Edits to a minibinder against a bacterial MarR family transcriptional regulator

Target sequence: MTEPTPEQIEKLATAFERFTRRFKVAEAAAVMQNSLNPLDIQALLFIDEHPECNLGDVARHLQVALTTMSSSADRLVRREMIERQRPEANRRSVALTITDKGQQVVAGYIDGYRASCKAMLRALDTVDQTEFLRITQQIAKYEG

Starting binder: PKRIIKKYIDKFEREYGGNPELAEFAGELIQVVKDAVENNDDLDDEDVEDLFESALDYVQEAAQ

The predicted pose of the binder on its target:
């Protein structure tokens, strides 16, 4: 394995800057259209994927203080995007579940994210599309 | 809200109009704010300013 050159690193960094702007628009749309902040969107995504998780699970995943996550959860509840429940199996814990309104917010964000992915693939011919998918999946599995 | 929208569009043009890539990004974010204002009758002037300040933050981060 050959070490990447400074020139290769700079070329990749420049290309990724342009990629990330597309994804930032999708995040900004979700944030601004729903009176949320970026942390709220990430919390909502996690809760959608992990029904009945608790606040600590979300805080650990997002690597933020519990007090910060509590503020985000309060905002999501006020916006009717999640609910707090005490599961019948464990009345001592508080579970977070996503609402239909919260799922609509997640769907809108995911649609914007996927549109950006579609645009990247459309920039490539079929052979390059196949290779790009293989390479990005290889990178996504790498644990450095 | 039209006066505030014009104020911020002029601000974005002054600050980023000379950089085509940032101007395009700013334009996309401006449209996100305008859509949010159009779809939500409950926003007061302060809310609209906060949305534009958030959009400005995104562009400022990209400009670093």
């Amino acid at each position: 394995m050959t070490e990447p050159t400074p020139e290769q690193i700079e070329k990749l960094a420049t290309a990724f800057e342009r990629f990330t702007r597309r994804f930032k628009v999708a995040e900004a749309a979700a944030v601004m259209q729903n009176s949320l902040n970026p942390l709220d969107i990430q919390a909502l995504l996690f809760i959608d994927e992990h029904p009945e998780c608790n606040l600590g699970d979300v805080a650990r995943h997002l690597q933020v203080a519990l007090t910060t996550m509590s503020s985000s959860a309060d905002r999501l509840v006020r916006r009717e995007m999640i609910e707090r429940q005490r599961p019948e199996a464990n009345r001592r814990s508080v579970a977070l579940t996503i609402t239909d309104k919260g799922q609509q917010v997640v769907a809108g964000y995911i649609d914007g994210y996927r549109a950006s992915c579609k645009a990247m693939l459309r920039a490539l011919d079929t052979v390059d599309q196949t290779e790009f998918l293989r390479i990005t999946q290889q990178i996504a599995k790498y644990e450095g | 809200p039209k006066r505030i929208i014009k104020k911020y569009i002029d601000k974005f043009e002054r600050e980023y109009g000379g950089n085509p890539e940032l101007a395009e990004f700013a334009g996309e974010l401006i449209q996100v704010v305008k859509d949010a204002v159009e779809n939500n009758d409950d926003l007061d002037d302060e809310d609209v300013e906060d949305l534009f300040e958030s959009a400005l933050d995104y562009v400022q981060e990209a400009a670093q």

All structures and effects on binding described here were predicted computationally, and none was measured.

1. The first variant carried L22D, in the binder's second helix, where the leucine had no steady contact with the target. The edit was predicted to be harmful, and the binder could no longer be placed on the target with confidence. No lost contact explained this, although aspartate is poor at forming helices and may have unsettled the binder itself.

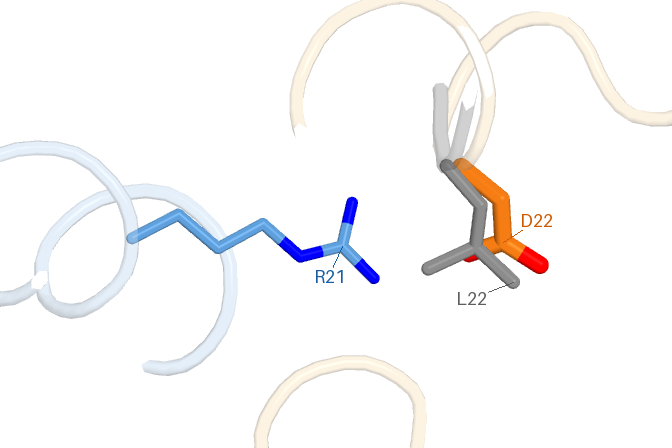
L22D overlaid on the parent's pose near target R21, with the old side chain in gray, the new one in orange and the target in blue. In every panel, a dashed line is a polar contact in that particular model; the text goes by what most predictions agree on, which may be fewer bonds.

2. F25Q replaced a ring on the second helix that lay against target R21, K24 and V25. The prediction was that this harmed binding, and no reliable pose emerged. Arginine and lysine have long hydrocarbon stems beneath their charges, and together with the valine these probably offered a surface better covered by a flat ring than by a flexible, polar glutamine.

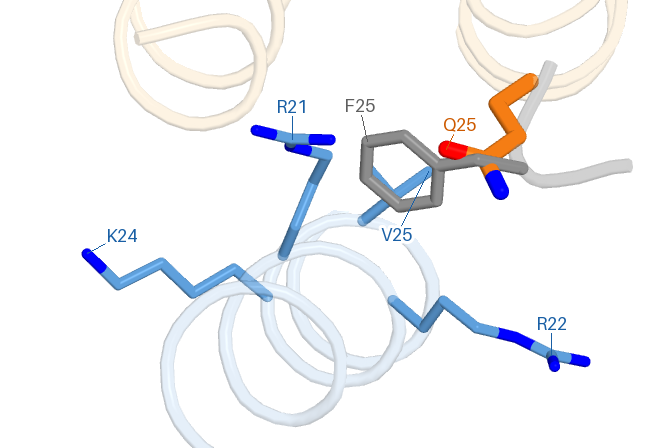
F25Q with target R21, R22, K24 and V25.

3. A62K lengthened a residue near the end of the third helix that made no consistent target contact. It was predicted to be harmful, leaving the binder's placement uncertain. The contacts gave no reason, but the nearby target surface includes R18 and R21, which might repel an added positive charge.

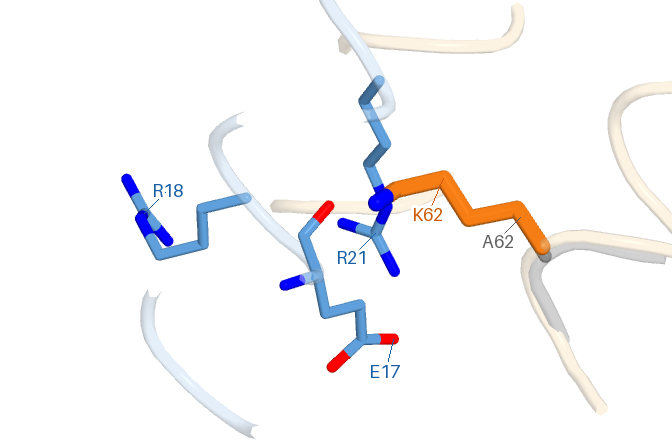
A62K overlaid on the parent's pose, with target E17, R18 and R21.

4. L29F enlarged a second-helix leucine that only grazed target A28. This edit was predicted to be harmful too, and the model settled on no convincing complex. Light contact need not mean spare room, and a rigid ring may have been too bulky to fit against the target helix here.

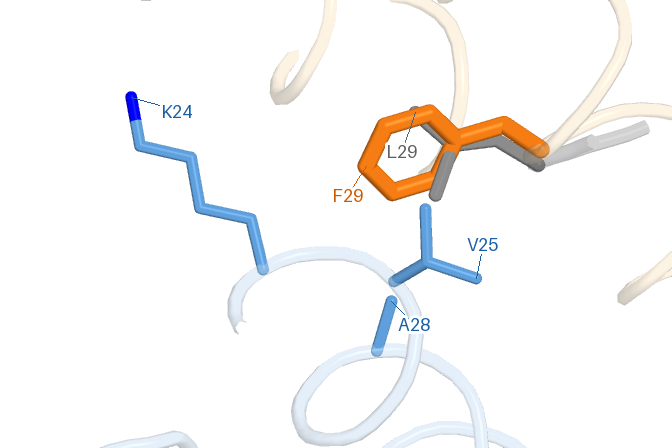
L29F with target K24, V25 and A28.

5. F25Y added a hydroxyl to the binder ring resting on target R21, K24 and V25. It was predicted to be very helpful, and the variant became the parent sequence. The tyrosine touched the same three residues, so no new contact accounted for the gain. Plausibly it kept the flat face that glutamine lacked while presenting a polar edge better suited to the charged tips of its neighbors.

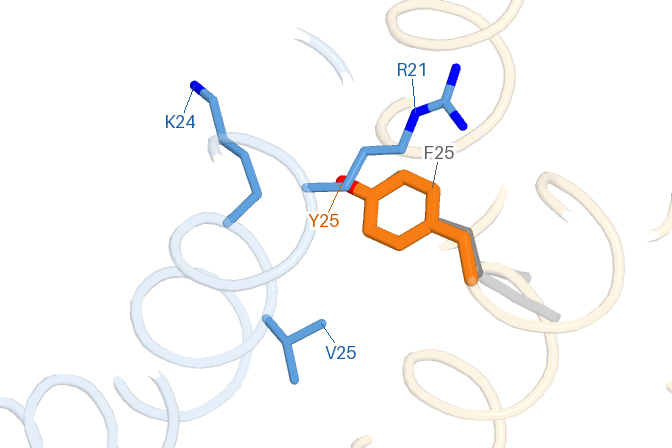
F25Y with target R21, K24 and V25.

6. Y25L/S54G changed two binder positions: the tyrosine covering target R21, K24 and V25, and a third-helix serine that brushed target M32. Together they were predicted to be very harmful, with no dependable pose. Leucine may have been an inadequate substitute for a ring, and glycine may have loosened the helix, but the two effects could not be separated.

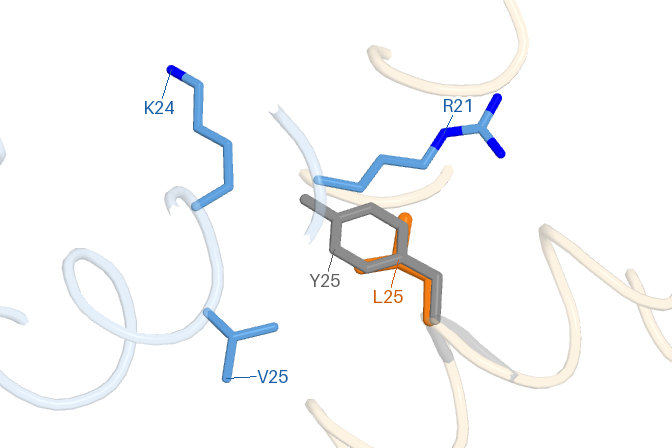
Y25L overlaid on the parent's pose, with target R21, K24 and V25.

7. L22Y/V32Y put two tyrosines into the second helix. In the parent sequence L22 just reached target R21, while V32 sat against target A29 and M32. The pair was predicted to do great harm, and the docking became uncertain. A tyrosine could well have crowded the close approach that valine allowed, though neither edit was tried alone.

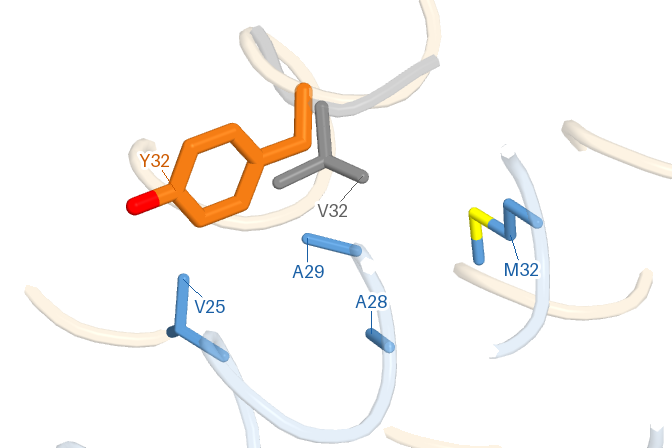
V32Y overlaid on the parent's pose, with target V25, A28, A29 and M32.

8. V33E introduced a charge at a second-helix position that had leaned on target M32. The computed effect was strongly harmful, and no trustworthy arrangement of the chains remained. Methionine offers a carboxylate no partner, so the edit probably traded a compact nonpolar contact for the cost of partly burying a charge.

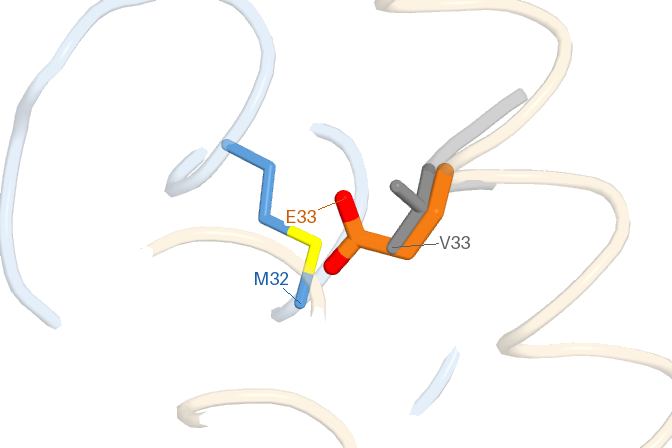
V33E overlaid on the parent's pose beside target M32.

9. A55F placed a ring on the third helix, where the alanine had made only glancing contact with target M32. This was predicted to be very harmful, and the binder lacked a well-defined position. The alanine probably occupied a tight space, in which a phenylalanine would push against either the target or the binder's own helices.

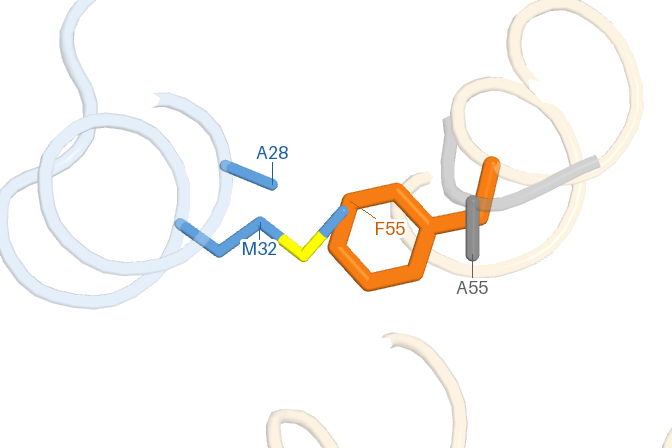
A55F overlaid on the parent's pose, with target A28 and M32.

10. Y58K replaced a third-helix tyrosine that lay across target K24, A28 and M32 and hydrogen bonded to target E27. The predicted harm was large, and the model could not dock the variant confidently. Lysine might in principle pair with E27, but it would hardly cover the same surface, and it would bring its charge close to target K24. The site appeared to need the ring as well as a polar tip.

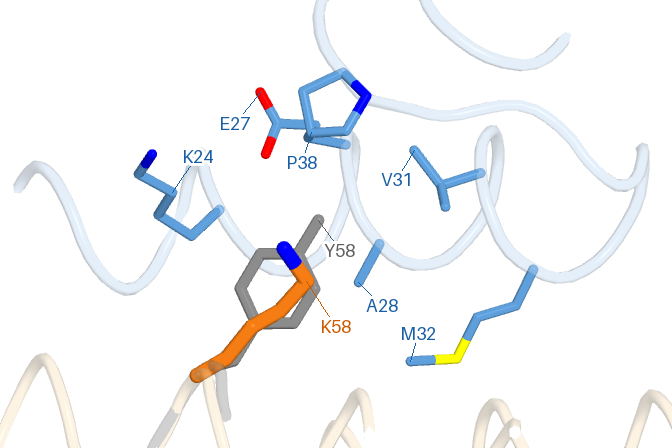
Y58K overlaid on the parent's pose, with target K24, E27, A28, M32 and P38.

11. K6E/D50F changed one residue in the first helix and one in the third, neither of which had steady contact with the target. The combination was predicted to be helpful, and both edits passed into the parent sequence. E6 remained out of contact, whereas F50 settled against target L36, N37 and R75. Elsewhere, binder V32 gained contact with target A28 and binder D47 formed a salt bridge with target R78, although binder E21 came near the like charge of target E17. Extending the interface onto the target's loop was a likely source of the gain, but this variant alone could not apportion it between the edits.

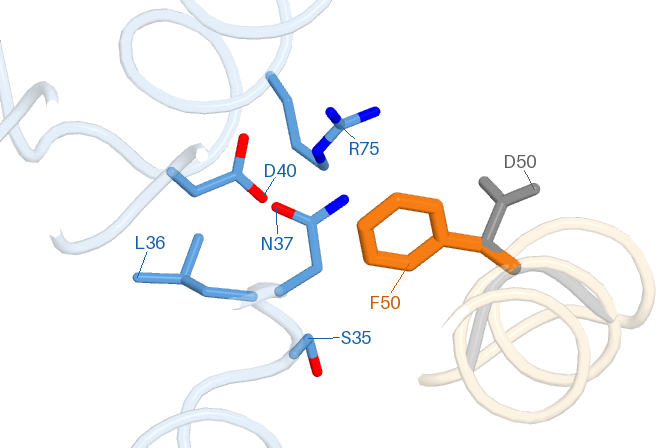
D50F with the earlier binder overlaid on the new pose, showing target S35, L36, N37, D40 and R75.

12. K2E reversed a charge at the start of the first helix, where the lysine lay away from the target. It was predicted to be very harmful, and confidence in the pose was lost. The interface contacts did not explain this result.

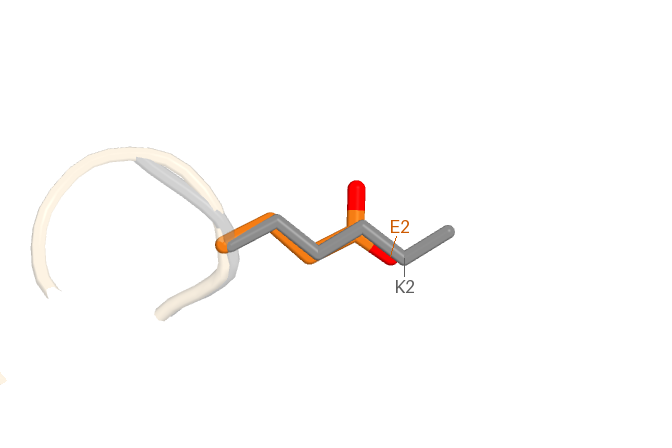
K2E overlaid on the parent's pose, with no target residue close enough to be drawn.

13. V33M exchanged the binder valine touching target M32 for a longer nonpolar residue. The model predicted severe harm and found no secure placement. Since both glutamate and methionine fared badly here, charge was unlikely to be the whole story, and the short, branched shape of valine probably mattered.

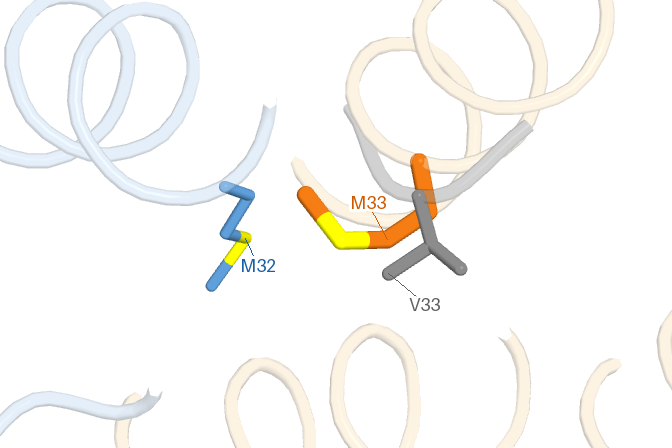
V33M beside target M32.

14. L51N made a third-helix residue polar where leucine had rested on target M32 and S35. The edit was predicted to be helpful and was carried forward in the parent sequence. The asparagine still lay against M32 and now also hydrogen bonded to its backbone. Around it, binder A36 met target Q33, binder N40 hydrogen bonded to the Q33 backbone, and binder D47 hydrogen bonded to target S35. Binder Y25 lost its contact with target K24, and the bridge from D47 to target R78 disappeared. Where a helix gives way to a loop, backbone groups are often left without partners, and a short amide probably satisfied one while letting the binder settle closer to the loop.

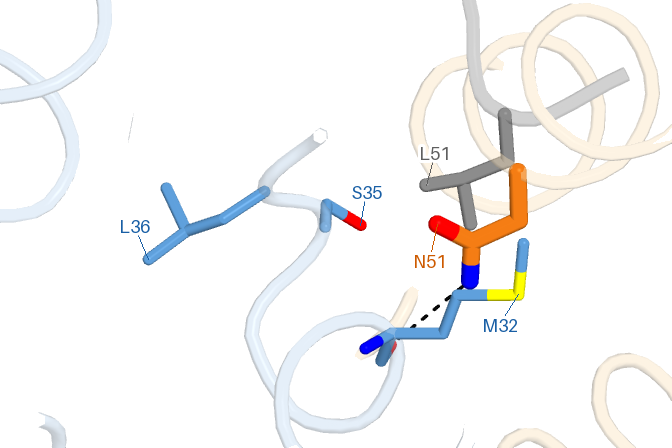
L51N with target M32, S35 and L36.

15. A55L put a branched side chain in place of the binder alanine that skimmed target M32. It was predicted to be highly harmful, with no credible pose. Leucine thus fared as phenylalanine had, supporting the idea that this position had little room for anything larger than a methyl group.

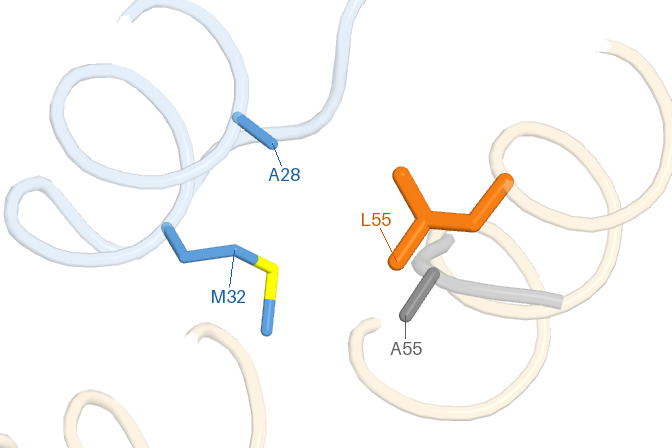
A55L with target A28 and M32.

16. F50D restored the original aspartate in place of the binder ring that now touched target S35, L36, N37 and R75, while leaving E6 in place. The reversal was predicted to be very harmful. D50 made no steady target contact, binder D47 lost both its hydrogen bond and its packing with target S35, and binder Y58 lost contact with target P38. This isolated the value of F50 in the current parent sequence and suggested that the ring also held neighboring contacts in place. Whether K6E contributed anything remained unknown.

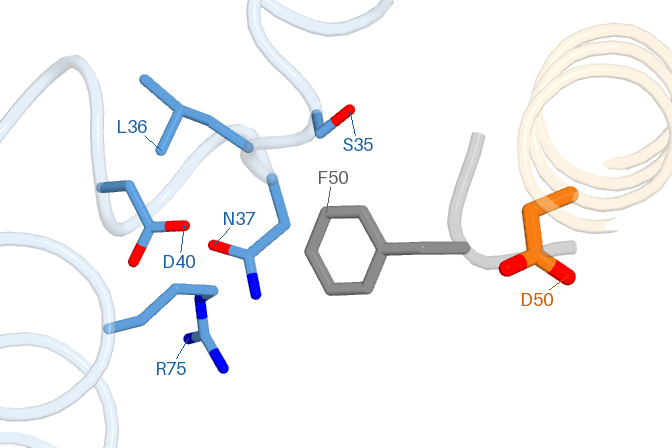
F50D with target S35, L36, N37, D40 and R75.

The best design overall was variant 14, which carried K6E/F25Y/D50F/L51N. It had a confidently modelled interface and was predicted to bind far better than the starting binder.

Final binder: PKRIIEKYIDKFEREYGGNPELAEYAGELIQVVKDAVENNDDLDDEDVEFNFESALDYVQEAAQ

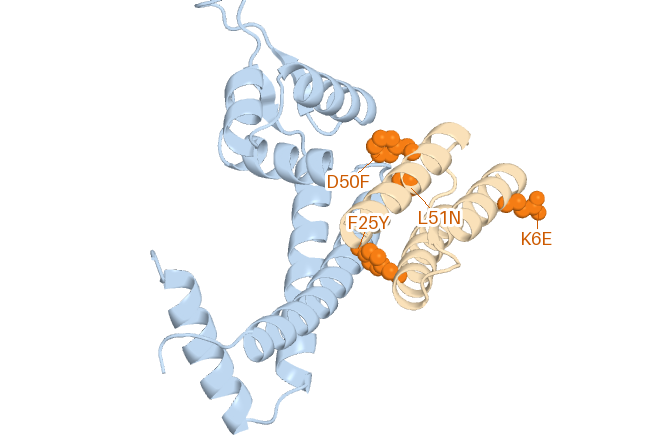
The final complex, with the target in pale blue, the binder in pale orange and the side chains that differ from the start as orange spheres.

The predictions favored a binder whose second and third helices enclosed target M32, with aromatic rings on either side. Toward one end, binder Y25 covered target R21 and V25, while binder Y58 spanned target K24, A28, M32 and P38 and hydrogen bonded to E27. Toward the other, binder F50 lay on the target's S35 to N37 loop and on R75. In the middle, modest nonpolar side chains were preferred: binder L29 against target V25, V32 and V33 against M32, and a small alanine at 55. Near the loop, the model favored an asparagine at binder position 51 bonding to the M32 backbone, accompanied by binder N40 bonding to the Q33 backbone and binder D47 pairing with target S35 and R79.

The predictions argued against removing the rings at binder positions 25, 50 and 58, adding bulk at 29 or 55, and lengthening or charging the side chain at 33. They also disfavored L22D, A62K and K2E, so a position without steady target contact was not necessarily free to change.